User: The target is the transcriptional repressor NrdR, or possibly one domain of it: MRCPFCGHDDTQVKDSRPTEDNNAIRRRRYCPSCQSRFTTFERVQLRELTVIKRHGQRSPFDRDKLTRSIRIACRKRGIDEERIEQIVNGIQRQLESTGETEIQSAQIGELVMKALQSLDQVAYVRFASVYKNFREIKDFGEFVEKLGGE

The starting design is an 84-residue minibinder: DHDPRAYHPYTDLTRRYRDRRGRWWADFRARLRRLGARRWEDLRTEPALVRASPDGRRLRVSIRATRPSGRRLIVHVTFLREPR

In silico complex, binder last:
Amino acid sequence: MRCPFCGHDDTQVKDSRPTEDNNAIRRRRYCPSCQSRFTTFERVQLRELTVIKRHGQRSPFDRDKLTRSIRIACRKRGIDEERIEQIVNGIQRQLESTGETEIQSAQIGELVMKALQSLDQVAYVRFASVYKNFREIKDFGEFVEKLGGE
Amino acid sequence: DHDPRAYHPYTDLTRRYRDRRGRWWADFRARLRRLGARRWEDLRTEPALVRASPDGRRLRVSIRATRPSGRRLIVHVTFLREPR
């Protein structure tokens, strides 16, 4: 695979295994040119997801916003990016497993709270306090922005 | 300057690397079979969408594909660079 950081053609796969929930393949990779070590999470999405906001507005599901909200909640907690990626993969799989193409923004927030409650109590409290105060107002994307700003 | 959600220097890989170097696509094909896509060579693919984090440590590549049946799927690859 081509290195995404320096463009070298011959990166090496050092390890490959399914993730714990079997929704992706995790591979450890090394670039001999720039000496980058990196992990890839590789998955197939069979359904596009649409998020329905509280007042009926529709937007595409934005995984990057979900990842950012979790990273913000986890800041200064010593939780690495690989663990955050695994959590986001798990949440997205749960949303996709319903068989529905439309999901409520409140469902996303509840799944994040459940995942954080199992992961780290401080991250959970940070997310839950902001989430519970704003779940009536706007879409999940705006909630994420407020979480970052506090 | 480009839209990080639209294109990255590596985002037009589906056409160029398929025609000149299949290494990215060979790896994606094997992955698709592992995850339930049986016939990669039959897939019609769009140019990859690439999103990068501001610190450059995370990169997400998404490739929309259509099976011969007309059913659509998206391949996602997230790259996480390890600290040195």

Where does it sit?

Expert: The binder's fifth strand pairs, backbone to backbone, with the target strand spanning R37 to Q45. Its side chains reach a largely nonpolar patch around target M1, P4, F5 and F38, and charged helices carrying target R63, D64 and E85. All structures and outcomes here are computed predictions, not laboratory measurements. Each round is compared with the reference, the best design so far.

User: What does T78W do?

Expert: Predicted affinity decreases sharply. Binder T78, in the fifth strand, pairs with target F41 and hydrogen-bonds to target E85. The variant has no reliable placement, but tryptophan plausibly crowds a spot suited to a small hydroxyl group.

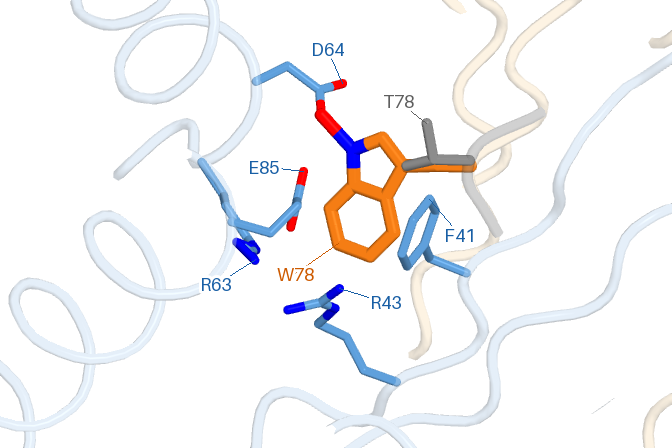
T78W near target F41, R43 and E85, with the old side chain gray, the new one orange and target residues blue. The close-ups each come from a single predicted structure, whose polar contacts are dashed; the text counts only contacts that most of the models share.

User: And F79L, next door?

Expert: Predicted affinity decreases. Binder F79 rests against target M1, P4, F38 and T40. Leucine probably fills this patch less fully than the ring, though its own position is uncertain.

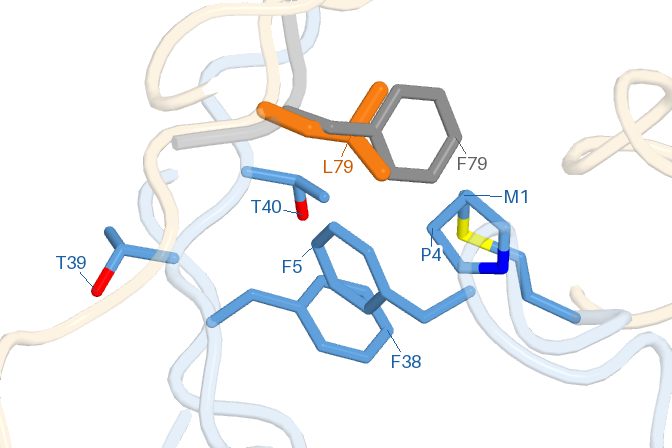
F79L beside target M1, P4, F38 and T40.

User: What about R58L with T78E?

Expert: The pair decreases predicted affinity, and no dependable pose emerges. Leucine removes a fourth-strand positive charge near target R71, while glutamate could repel target E85, the threonine's former partner. Neither edit can be blamed alone.

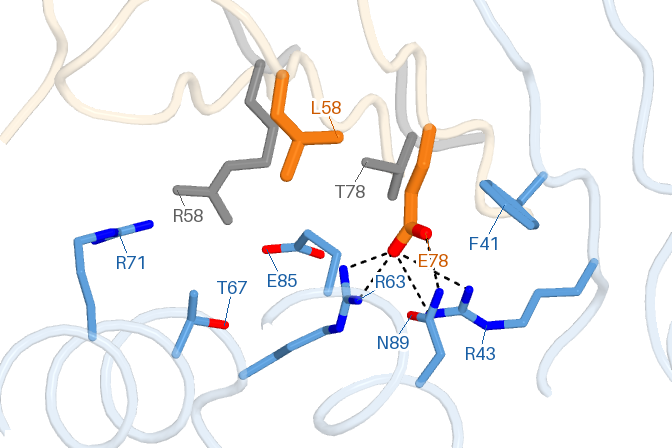
T78E and R58L with target F41, R71 and E85.

User: How do R60L and H76D fare together?

Expert: Predicted affinity decreases. Binder R60, in the fourth strand, forms a salt bridge with target D64; binder H76 pairs with target R43 and hydrogen-bonds to target Q45. Losing either side chain could matter, but the variant cannot be placed with confidence.

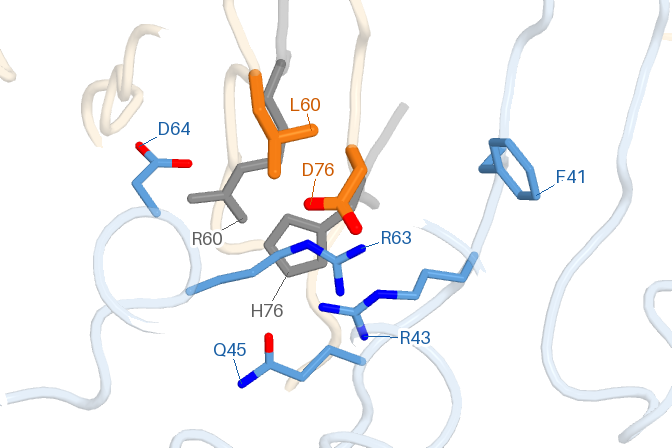
H76D and R60L, overlaid on the earlier pose, near target R43, Q45 and D64.

User: What happens with R57H?

Expert: Predicted affinity is essentially unchanged. Neither side chain at this loop position keeps a contact with the target. The starting design remains the reference.

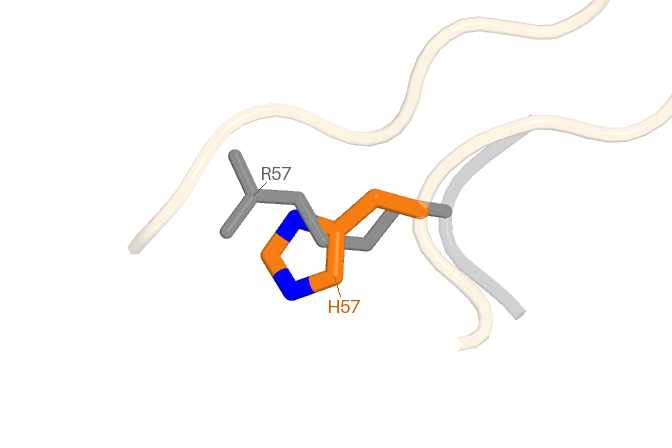
R57H, with no target residue near enough to draw.

User: And R72D?

Expert: It decreases predicted affinity. Binder R72, in the fifth strand, forms a salt bridge with target E48, whereas aspartate only grazes target L46. Reversing the charge probably costs more than a new bridge between binder R58 and target E85 returns.

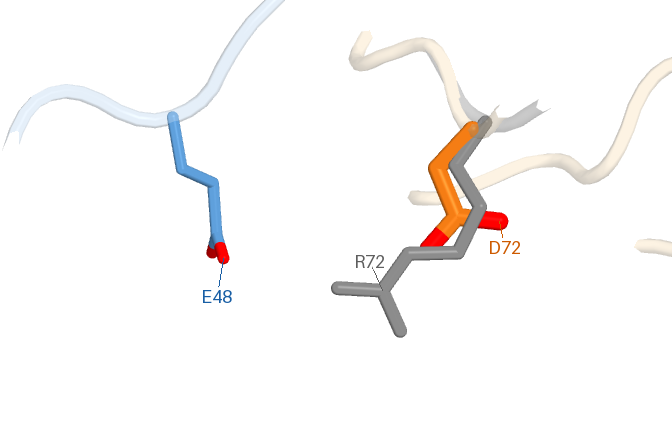
R72D beside target E48.

User: What does R34Q change?

Expert: Predicted affinity increases, making this the new reference. Binder R34, in the second strand, only brushes target I25, and glutamine has no lasting contact. However, the binder shifts, bringing its F28 against target V44 and its R58 into a salt bridge with target E85. The benefit seems indirect.

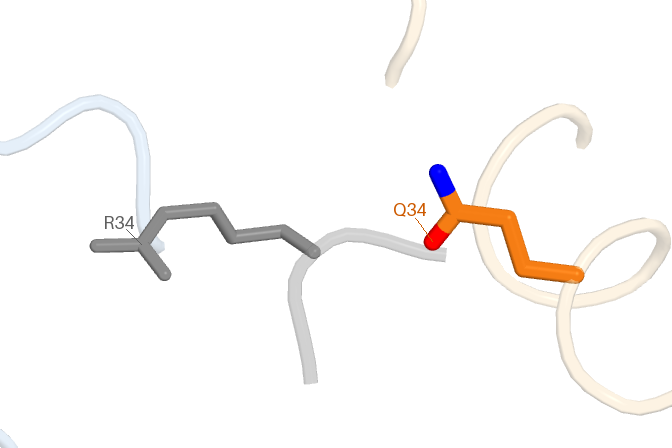
R34Q, with the old binder overlaid on the new pose and no target residue in range.

User: How about W25M, in the same strand?

Expert: Predicted affinity holds about level, so the edit is not kept. Binder W25 lies against target I25, while methionine just skims target R27. New contacts elsewhere, including binder F28 against target I25, may compensate.

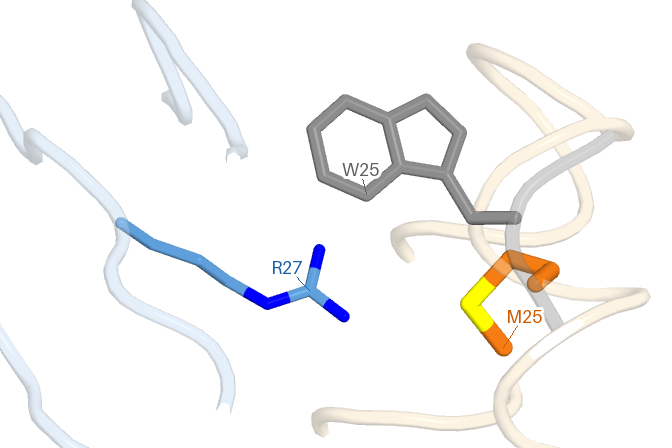
W25M near target R27, with the old binder overlaid on the new pose.

User: What comes of D12E?

Expert: Predicted affinity increases, and the edit joins the reference. In the first strand, binder D12 hardly reaches target R27; the longer glutamate settles against target M1. The pose shifts too: binder R5 meets target N22 and R93, binder Y7 replaces F28 and L73 against target V44, and the binder's R58 bridge is lost. The gain may reflect this whole rearrangement.

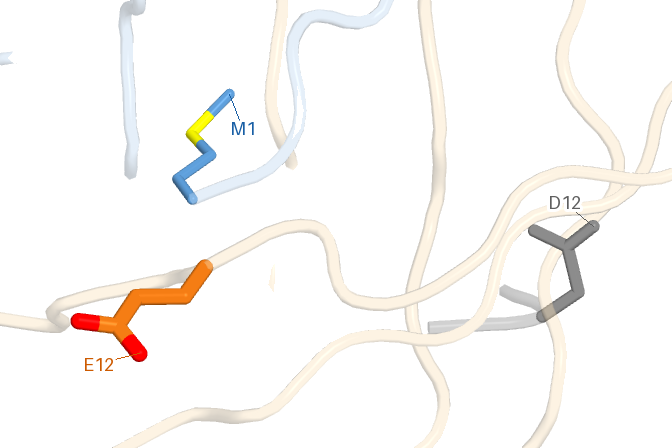
D12E beside target M1, with the old binder overlaid on the new pose.

User: And H2R?

Expert: There is little change in predicted affinity, and the reference stays. Binder H2, in the opening loop, lightly brushes target L46 and R47; arginine merely grazes that leucine.

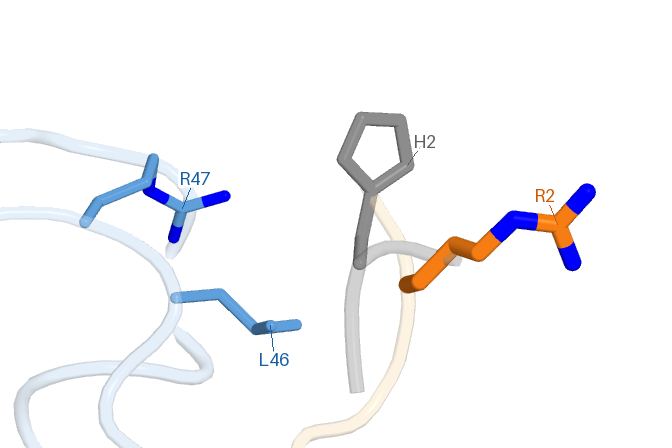
H2R near target L46 and R47.

User: What about Y10H with W24R?

Expert: Together they increase predicted affinity, and both carry forward. Binder H10, in the first strand, rests on target R27 as the tyrosine does. In the second strand, binder W24 has no persistent contact, while arginine just reaches target P4. Elsewhere, binder R16 gains contact with target P4, and binder H76 with target R63. This round cannot divide the credit.

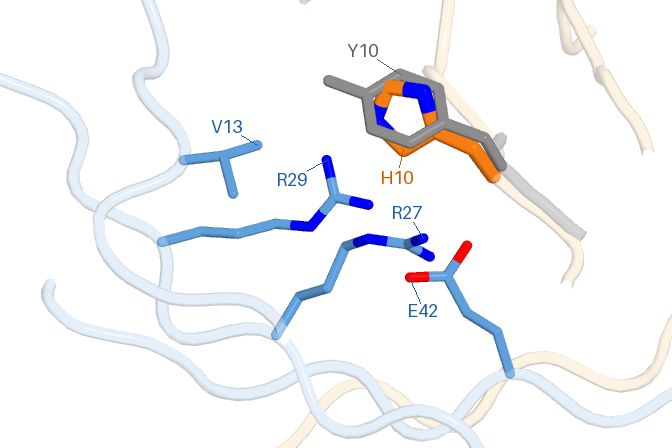
Y10H among target V13, R27, R29 and E42.

User: How does R60S fare?

Expert: Predicted affinity increases, and the reference takes on the serine. In the current pose, binder R60 bridges to target E85 but sits near the positive target residues R63 and R71. Serine hydrogen-bonds to target D64, binder R58 takes over the bridge, and binder P4 meets target V44. A small, neutral hydroxyl side chain probably eases repulsion while keeping a polar link.

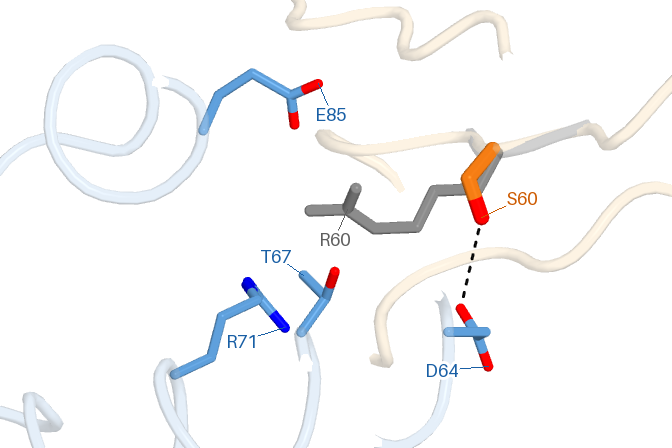
R60S with target D64, T67, R71 and E85.

User: What does R81K do?

Expert: Predicted affinity decreases steeply. Binder R81, in the fifth strand, leans on target F5 and hydrogen-bonds to target S36. Lysine keeps the first contact but loses the hydrogen bond, and the binder shifts, losing contacts made by its P4 and R5. Positive charge alone appears insufficient here.

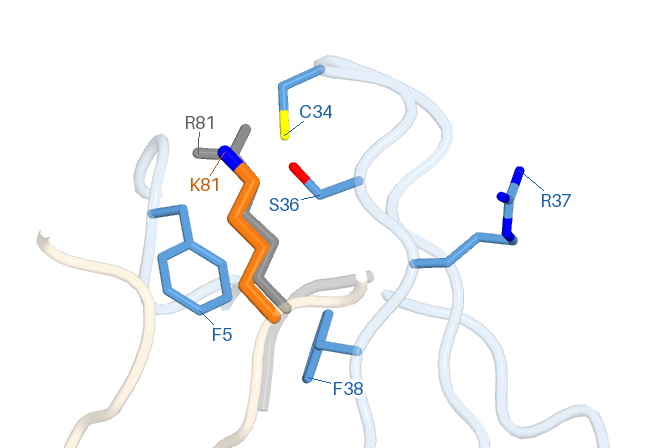
R81K near target F5, S36 and F38.

User: And R29E with E82M?

Expert: A large decrease in predicted affinity follows. Binder R29, in the second strand, has no stable target contact, while binder E82, just past the fifth strand, pairs with target R37 and lies against it. Methionine may forfeit a favorable charge match, but without a trustworthy pose or separate edits, the cause is unresolved.

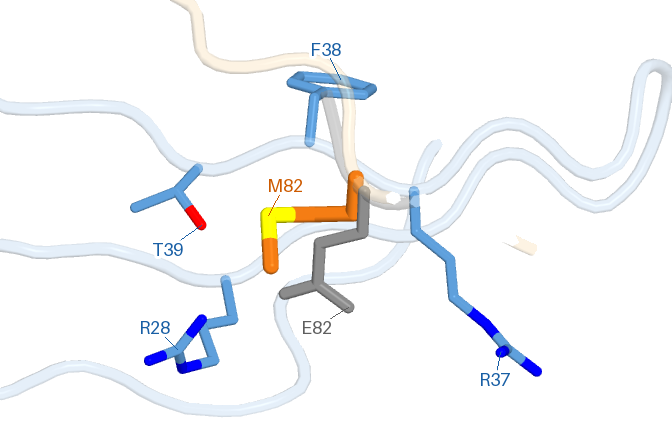
E82M beside target R28, R37 and T39.

User: What about R81W?

Expert: It greatly decreases predicted affinity, leaving no reliable pose. Tryptophan offers a broad flat surface but, like lysine, presumably cannot reproduce the way arginine both covers target F5 and bonds to target S36.

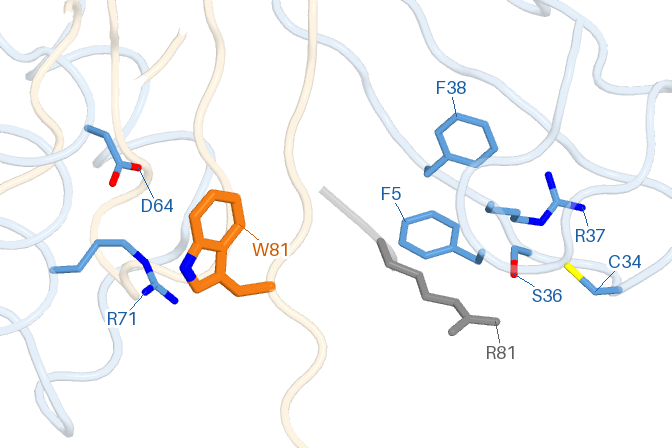
R81W, overlaid on the earlier pose, near target F5 and S36.

User: What happens with S60P?

Expert: Predicted affinity decreases markedly. The serine's hydrogen bond to target D64 disappears, proline scarcely reaches target E85, and binder P4 and R5 lose contacts. Proline lacks both a hydroxyl and a backbone NH, so it may also disturb the fourth strand.

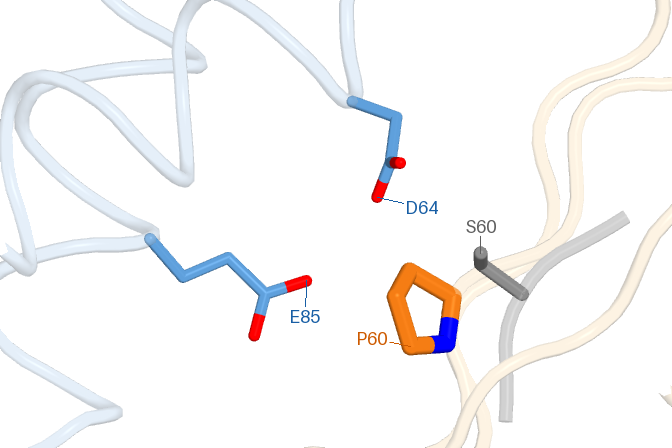
S60P with target D64 and E85.

User: How about P4G in the binder's opening loop?

Expert: Predicted affinity decreases. Binder P4 nestles against target V44 and L46, which glycine only skims. Lost nonpolar contact and a looser loop probably outweigh new hydrogen bonds from binder E12 and R84 to the target backbone.

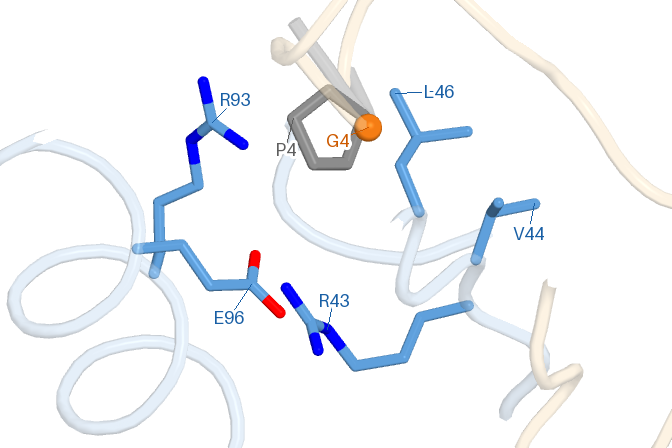
P4G near target V44 and L46.

User: What does H2R do on the current reference?

Expert: Predicted affinity again stays about the same, and histidine is retained. Either side chain makes only glancing contact with target L46.

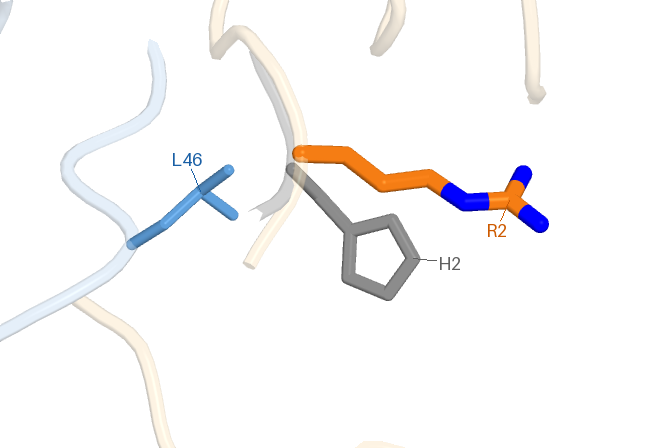
H2R beside target L46.

User: And P4L in the binder?

Expert: Predicted affinity decreases sharply. Leucine contacts target R43 and V44 instead of V44 and L46, and the binder shifts, taking its R5 away from target N22 and R93. Together with the glycine result, this suggests that proline's compact, rigid ring matters beyond being nonpolar.

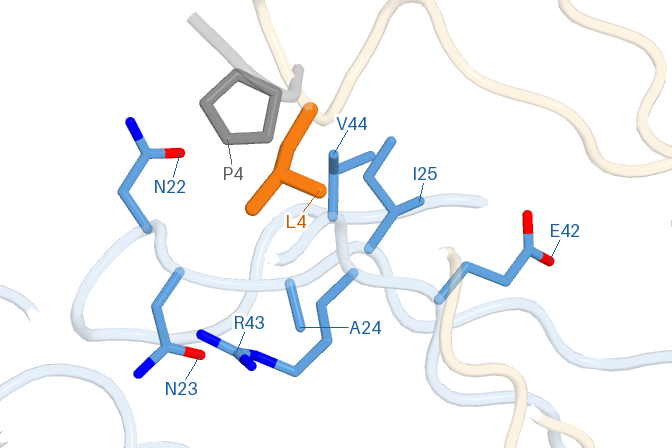
P4L near target N22, R43 and V44, with the old binder overlaid on the new pose.

User: Which design is best overall?

Expert: The reference carrying Y10H, D12E, W24R, R34Q and R60S, whose predicted affinity is far above the start's: DHDPRAYHPHTELTRRYRDRRGRRWADFRARLRQLGARRWEDLRTEPALVRASPDGRRLSVSIRATRPSGRRLIVHVTFLREPR

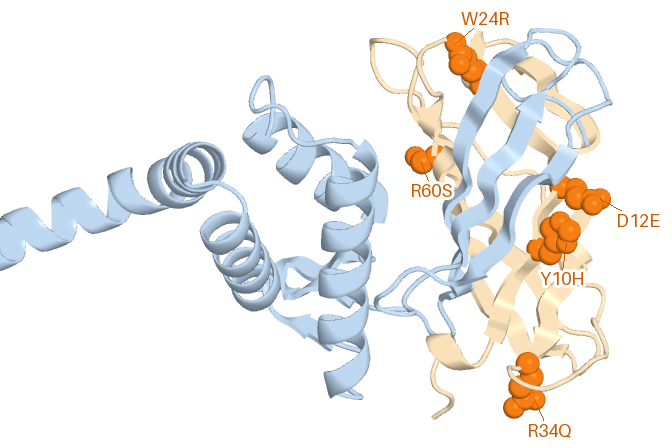
The final complex, with the target pale blue, the binder pale orange and side chains that differ from the start as orange spheres.

User: So what does this target want from a binder?

Expert: The predictions favor a strand paired along target R37 to Q45 through binder I74, H76, T78, L80 and E82. On that strand, they prefer a small hydroxyl side chain at 78 for target E85, an aromatic ring at 79 for the patch around target F38, and arginine at 81 for target F5 and S36. Around it, they favor serine at binder position 60, facing target D64, and proline at 4, against target V44 and L46. The first strand adds further contact, including binder E12 against target M1.

The predictions disfavor bulk at binder position 78, leucine at 79, lysine or tryptophan at 81, aspartate at 72, proline at 60, and glycine or leucine at 4. Peripheral edits such as H2R and R57H change little, but R34Q suggests that a residue with almost no target contact can still influence the modelled pose.